Mutating a minibinder against a HIRAN domain-containing protein

A phenylalanine on a strand near the N-terminus is the landmark of this site on the HIRAN domain-containing protein from Alphaproteobacteria. All structures and binding outcomes here were computed, with nothing measured in the lab.

Target sequence: MAMEKLDGDFRVVRKIKNEIHCKKGRGYTFEIAGEASYQDALLSAVGGKKQENGFKLDKTATLRPDASNPHDANAIAVFIQNRKVGYLRRSDAPIFGAFLKEFGAESAVCNAKIVGGWNDGKGNEGHFGVKLSLSWPPRVAD

Starting binder, 66 residues: SETIEITDEELAELFERYLAEYKARHGPEAALAKAVEFDRLYEESLDAARELVREMIREIRRAAAQ

Modelled complex:
Amino acid sequence: MAMEKLDGDFRVVRKIKNEIHCKKGRGYTFEIAGEASYQDALLSAVGGKKQENGFKLDKTATLRPDASNPHDANAIAVFIQNRKVGYLRRSDAPIFGAFLKEFGAESAVCNAKIVGGWNDGKGNEGHFGVKLSLSWPPRVAD
Amino acid sequence: SETIEITDEELAELFERYLAEYKARHGPEAALAKAVEFDRLYEESLDAARELVREMIREIRRAAAQ
Repeated sequence: MAMEKLDGDFRVVRKIKNEIHCKKGRGYTFEIAGEASYQDALLSAVGGKKQENGFKLDKTATLRPDASNPHDANAIAVFIQNRKVGYLRRSDAPIFGAFLKEFGAESAVCNAKIVGGWNDGKGNEGHFGVKLSLSWPPRVAD
Repeated sequence: SETIEITDEELAELFERYLAEYKARHGPEAALAKAVEFDRLYEESLDAARELVREMIREIRRAAAQ
């Protein structure tokens, strides 16, 4: 309802959410999927411009079930700065979903790194990617 | 004097929805600049991010009324 009425003044409150903090992996090696469809979100997250040698930019990711996907009941979407940037791979998603259920959590947060996004100025460029720092199988941070 | 209340997550969804419309009206460079600004403000001040989205909605509505 609030999203359907955009005429007047509104105020913003922070959603109270039951989220957990994931235990870090040894590095930023956990791969996600679907970044190709979210390149505009990733471009804005790095400041709006690709650069010659690309990026290694630290961010926080939120991982949560994707209620809008009727074709994959197990989908886990990945958000950076509350913009979707991809999803867990189909093989990883059920495992992470079970982890969330075990702890009764709506979502989890973890460290992330935006990588890629290079442009050599000669007509060649690379897409952005996202790497997560996750202990696997997933565990709650100490 | 009843103020509509939305969450920070709903604000981000509104931004995405109106960003698509903004891009169509003002071009991809202008939309990218708005997205960079929103991303920064969302981190720093939800009130400022709210104001940016409100301004975008007013601009879109003003253009549609013409």

The binder began as a short strand and three helices. Its Ile4 and Ile6 made backbone hydrogen bonds to the target strand carrying that landmark, Phe10, while its second helix lay against target Ser44 and Gln81. Every mutation below was made in the binder and compared with the running best.

Mutant 1. Glu43→Asp shortened a second-helix side chain that packed against target Gln81. It was predicted to bind far worse than the start, and no reliable pose emerged. Aspartate keeps the charge but is one methylene shorter, so reach probably mattered.

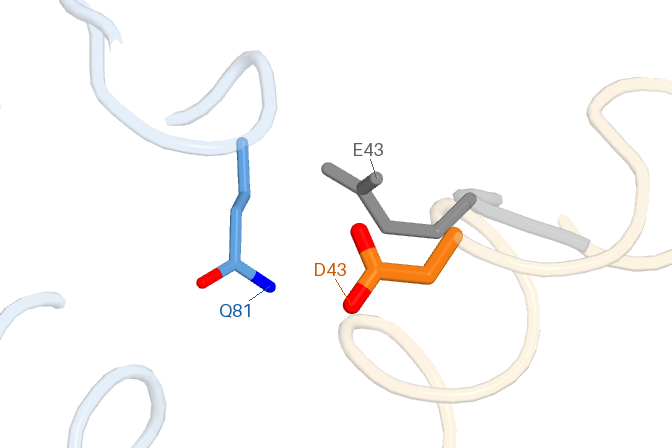
Glu43→Asp beside target Gln81, with the old side chain gray, the new one orange and target residues blue. Throughout, dashed lines are the polar contacts of just the one model drawn; some don't hold up in repeat predictions, and the text doesn't count them.

Mutant 2. Leu14→Ile altered a first-helix residue resting on target Leu6. Predicted binding was far worse, again without a dependable pose. Isoleucine branches closer to the backbone, which may have suited both the helix and this hydrophobic contact less well.

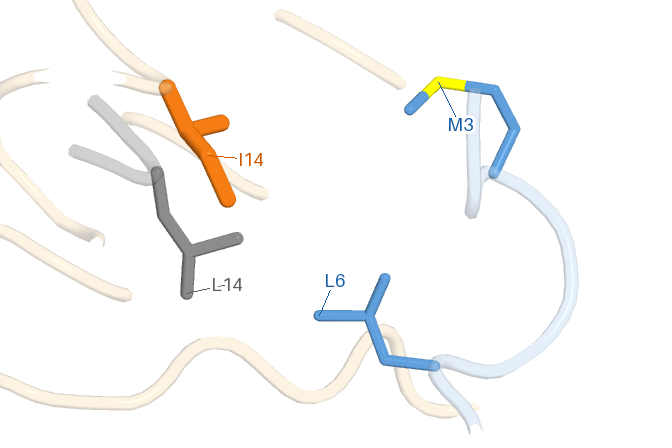
Leu14→Ile with target Met3 and Leu6.

Mutant 3. In Arg17→Glu + Phe38→Tyr, the arginine had only grazed target Met3, and the phenylalanine in the second helix had no lasting target contact. The pair was predicted to bind far better and became the running best. Glu17 stayed clear of the target, while Tyr38 brushed target Gln81, Asn82 and Arg83. Elsewhere, binder Glu43 gained a salt bridge to target Lys59, binder Phe15 packed on target Arg83, and binder Asp8 traded backbone hydrogen bonds at target Val13 and Lys15 for one to Asn82. An added hydroxyl and a more negative charge plausibly suited this polar, basic surface, though neither mutation could be credited separately.

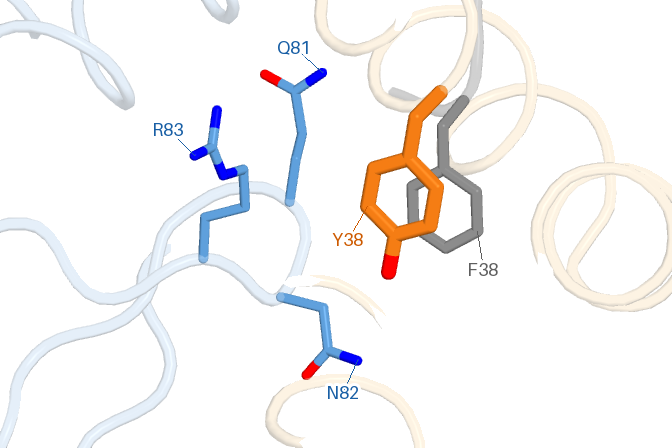
Phe38→Tyr with target Gln81, Asn82 and Arg83.

Mutant 4. Glu9→Gln neutralized a first-helix residue that by then made only glancing contact with target Arg64. This mutant was predicted to bind better and was carried forward. Gln9 touched the arginine just as lightly, so the contacts did not explain the gain.

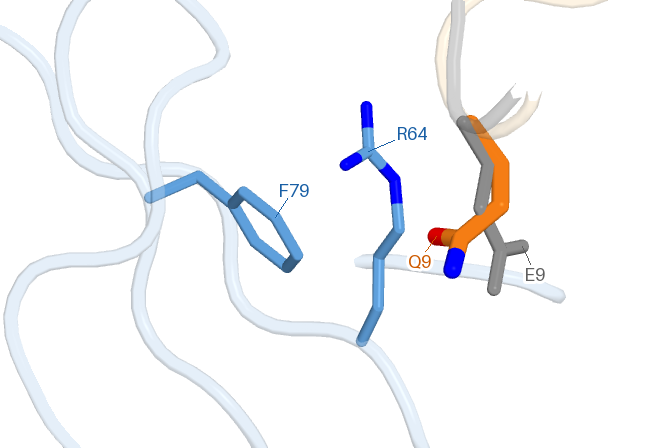
Glu9→Gln with target Arg64 and Phe79.

Mutant 5. Leu14→Ile + Ala35→Gly changed a leucine now packed on target Met3, Leu6 and Phe10, and a second-helix alanine that skimmed target Ser44 and Arg83. The prediction was for far worse binding. Ile14 kept only the Leu6 contact, Gly35 made a backbone hydrogen bond to Ser44, and binder Glu43 lost its salt bridge. Thinner packing and a glycine-loosened helix could both have contributed.

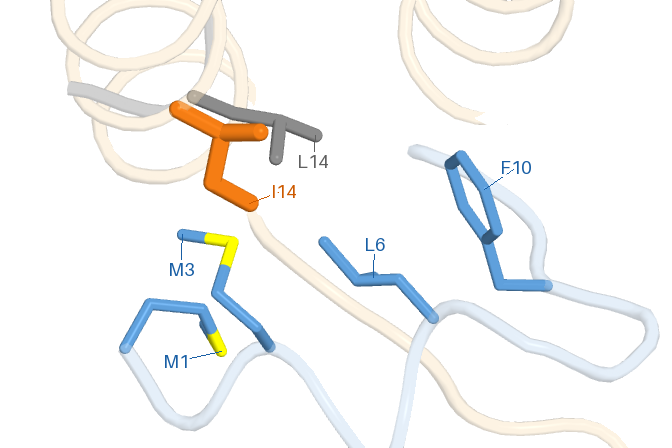
Leu14→Ile with target Met1, Met3, Leu6 and Phe10.

Mutant 6. Thr3→Pro + Glu43→Asp replaced a loop threonine lying on target Arg11 and the glutamate that engaged target Lys59 and Gln81. Together they were predicted to bind far worse. Pro3 lightly touched target Asp9, Phe10 and Arg11. Asp43 still hydrogen-bonded to Gln81 but lost the packing and the Lys59 salt bridge. Given mutant 1, the shorter acid was the likelier cause.

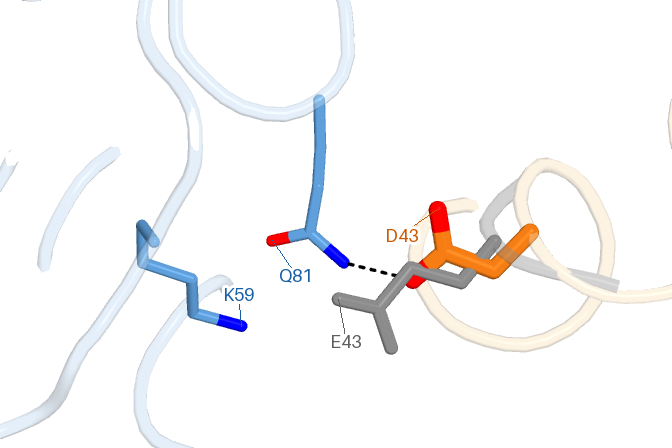
Glu43→Asp with target Lys59 and Gln81.

Mutant 7. Asp8→Phe + Leu19→Met changed two first-helix residues: the aspartate had a backbone hydrogen bond to target Asn82, and the leucine just reached target Arg83. Binding was predicted to be far worse, with no credible pose. Losing an acid near target Arg14 may have hurt, but the methionine's share was unknown.

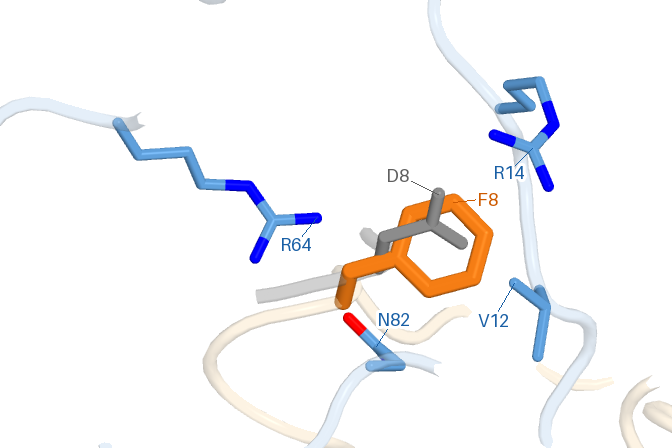
Asp8→Phe, overlaid on the earlier design's pose, with target Val12, Arg14, Arg64 and Asn82.

Mutant 8. Glu43→Trp + Leu46→Trp replaced the partner of target Lys59 and Gln81, along with a third-helix leucine packed on target Val12 and Arg14. This mutant was predicted to bind far worse and found no convincing placement. Two indole rings were probably too bulky, and tryptophan could not supply the salt bridge.

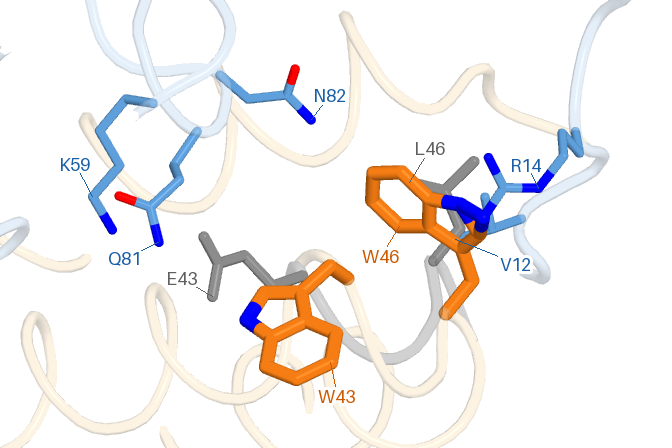
Glu43→Trp + Leu46→Trp with target Val12, Arg14, Lys59, Gln81 and Asn82.

Mutant 9. Ala12→Gly removed a first-helix methyl group that sat against target Asn82. Far worse binding was predicted. Gly12 hardly reached the asparagine, the binder shifted, and its Ile4 lost backbone hydrogen bonds to target Asp9 and Arg11. The methyl group likely helped stiffen and seat the helix, with consequences as far away as the strand.

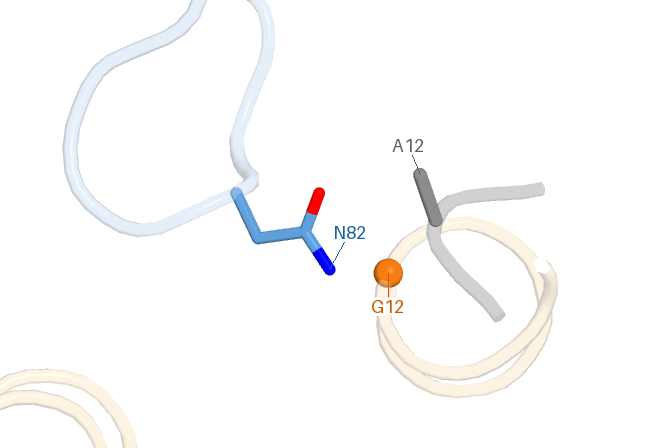
Ala12→Gly with target Asn82.

Mutant 10. Glu2→Arg + Asp8→Arg reversed two charges, on a loop residue grazing target Asp9 and on the residue whose backbone bonded to target Asn82. The mutant was predicted to bind far worse, and its pose was unresolved. Repulsion from target Arg14 and Arg64 was plausible, although position 8 was never changed alone.

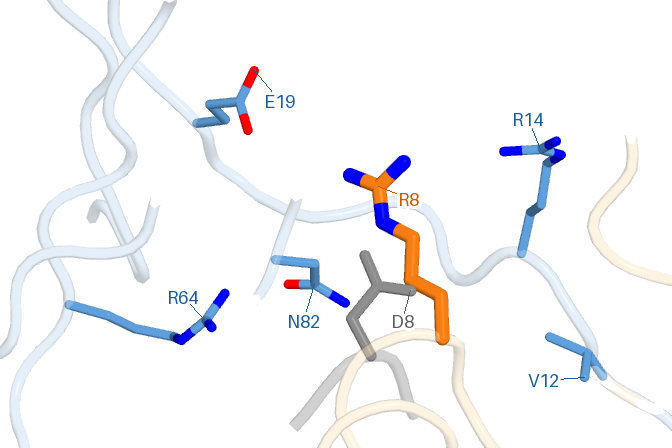
Asp8→Arg with target Val12, Arg14, Glu19, Arg64 and Asn82.

Mutant 11. Glu13→Met + Tyr38→Glu exchanged a first-helix residue without stable target contacts and the tyrosine skirting target Gln81, Asn82 and Arg83. Predicted binding came out far worse, with no trustworthy pose. The ring may have provided packing, within the binder or against the target, that glutamate could not, though Met13 was not ruled out.

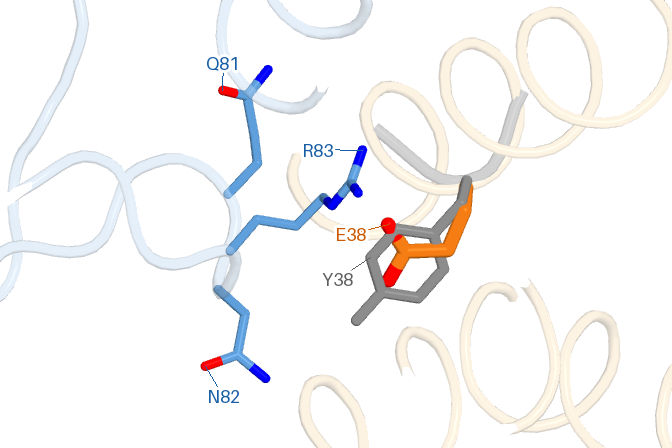
Tyr38→Glu, overlaid on the earlier design's pose, with target Gln81, Asn82 and Arg83.

Mutant 12. In Glu17→Pro + Tyr18→Phe, the glutamate had brushed target Met3 and the tyrosine had packed on it. The combination was predicted to bind far worse. Pro17 made no lasting contact, Phe18 packed on target Met3 and Leu6, and binder Arg50 lost its hydrogen bond to the target Phe10 backbone. Proline lacks the amide hydrogen needed in mid-helix, making it the more probable cause.

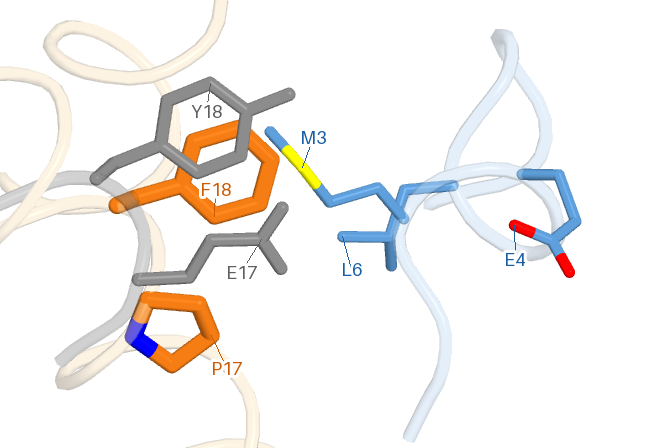
Glu17→Pro + Tyr18→Phe with target Met3, Glu4 and Leu6.

Mutant 13. Leu14→Ile, alone on the running best, changed the side chain spanning target Met3, Leu6 and Phe10. It was predicted to bind worse. Ile14 retained only Leu6, which binder Ile57 now touched too. Leucine's shape apparently covered this patch better, and the steeper drop in mutant 5 suggested that Gly35 had carried its own cost.

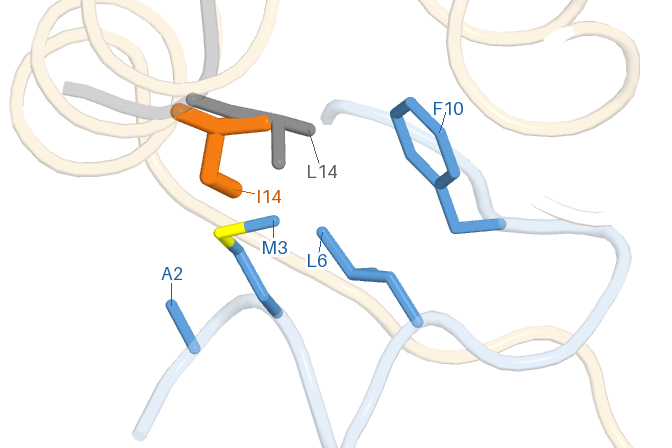
Leu14→Ile with target Ala2, Met3, Leu6 and Phe10.

Mutant 14. Ile6→Tyr enlarged a strand residue that packed on target Phe10 and Val12 and made backbone hydrogen bonds to target Arg11 and Val13. It was predicted to bind far worse, leaving no well-defined pose. The ring probably crowded the space between the molecules and disrupted strand pairing.

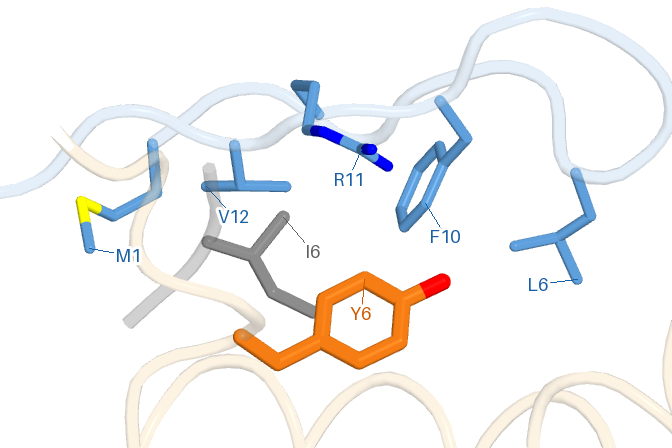
Ile6→Tyr with target Met1, Leu6, Phe10, Arg11 and Val12.

Mutant 15. Thr3→Pro + Asp39→Ala changed the threonine on target Arg11 and a second-helix aspartate that hydrogen-bonded to target Ser44 and the Ala45 backbone and packed on Ser44 and Gln81. The pair was predicted to bind better and became the running best. Pro3 packed on target Asp9, Phe10 and Arg11. Ala39 lay against Gln81 with a backbone hydrogen bond to it, and binder Tyr38 gained a hydrogen bond to target Asn82. Proline may have steadied the strand's approach, and alanine may have avoided the cost of burying a charge, but their effects were not separated.

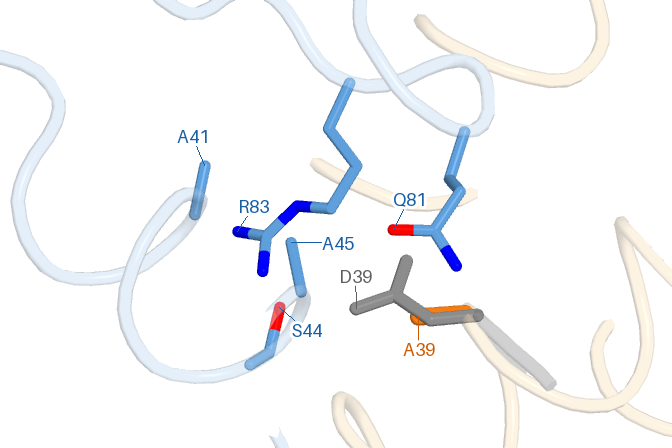
Asp39→Ala with target Ala41, Ser44, Ala45, Gln81 and Arg83.

Mutant 16. Ala35→Asn + Arg50→Phe replaced the alanine near target Ser44 and Arg83 and a third-helix arginine lying across target Phe10, Arg11 and Val12. Worse binding was predicted. Asn35 packed on Ser44 and hydrogen-bonded to Arg83, while Phe50 kept Phe10 and Val12 but missed Arg11. The binder shifted, and its Ile6 came off target Phe10. Either larger shape may have displaced it enough to outweigh the new contacts.

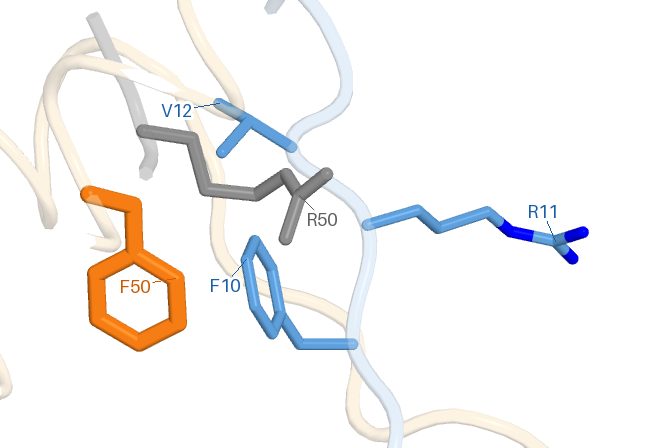
Arg50→Phe with target Phe10, Arg11 and Val12.

The best design overall was mutant 15, carrying Thr3→Pro + Glu9→Gln + Arg17→Glu + Phe38→Tyr + Asp39→Ala. It was predicted to bind far better than the start, with a confidently modelled interface.

Final sequence: SEPIEITDQELAELFEEYLAEYKARHGPEAALAKAVEYARLYEESLDAARELVREMIREIRRAAAQ

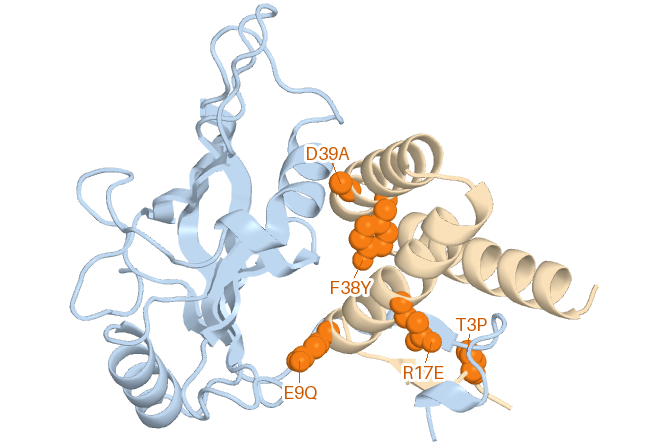
The final complex, with the target pale blue, the binder pale orange and side chains differing from the start as orange spheres.

The predictions favored a binder that paired its Ile4 and Ile6 backbone with the target strand and covered target Leu6, Phe10 and Val12 with medium-sized aliphatic side chains, notably Ile6, Leu14 and Leu46, plus the long stem of Arg50. On the polar side, they favored binder Glu43 reaching target Lys59 and Gln81, Ala12 against target Asn82, and neutral Gln9 beside target Arg64. With less certainty, because these were only changed in pairs, they favored binder Pro3, Glu17, Tyr38, small residues at 35 and 39, and Asp8 near target Arg14. They disfavored shortening the acid at binder position 43 or using isoleucine at 14, and mutants with large rings at 6, 8, 43 or 46, added arginines at 2 and 8, or glycine or proline within the helices.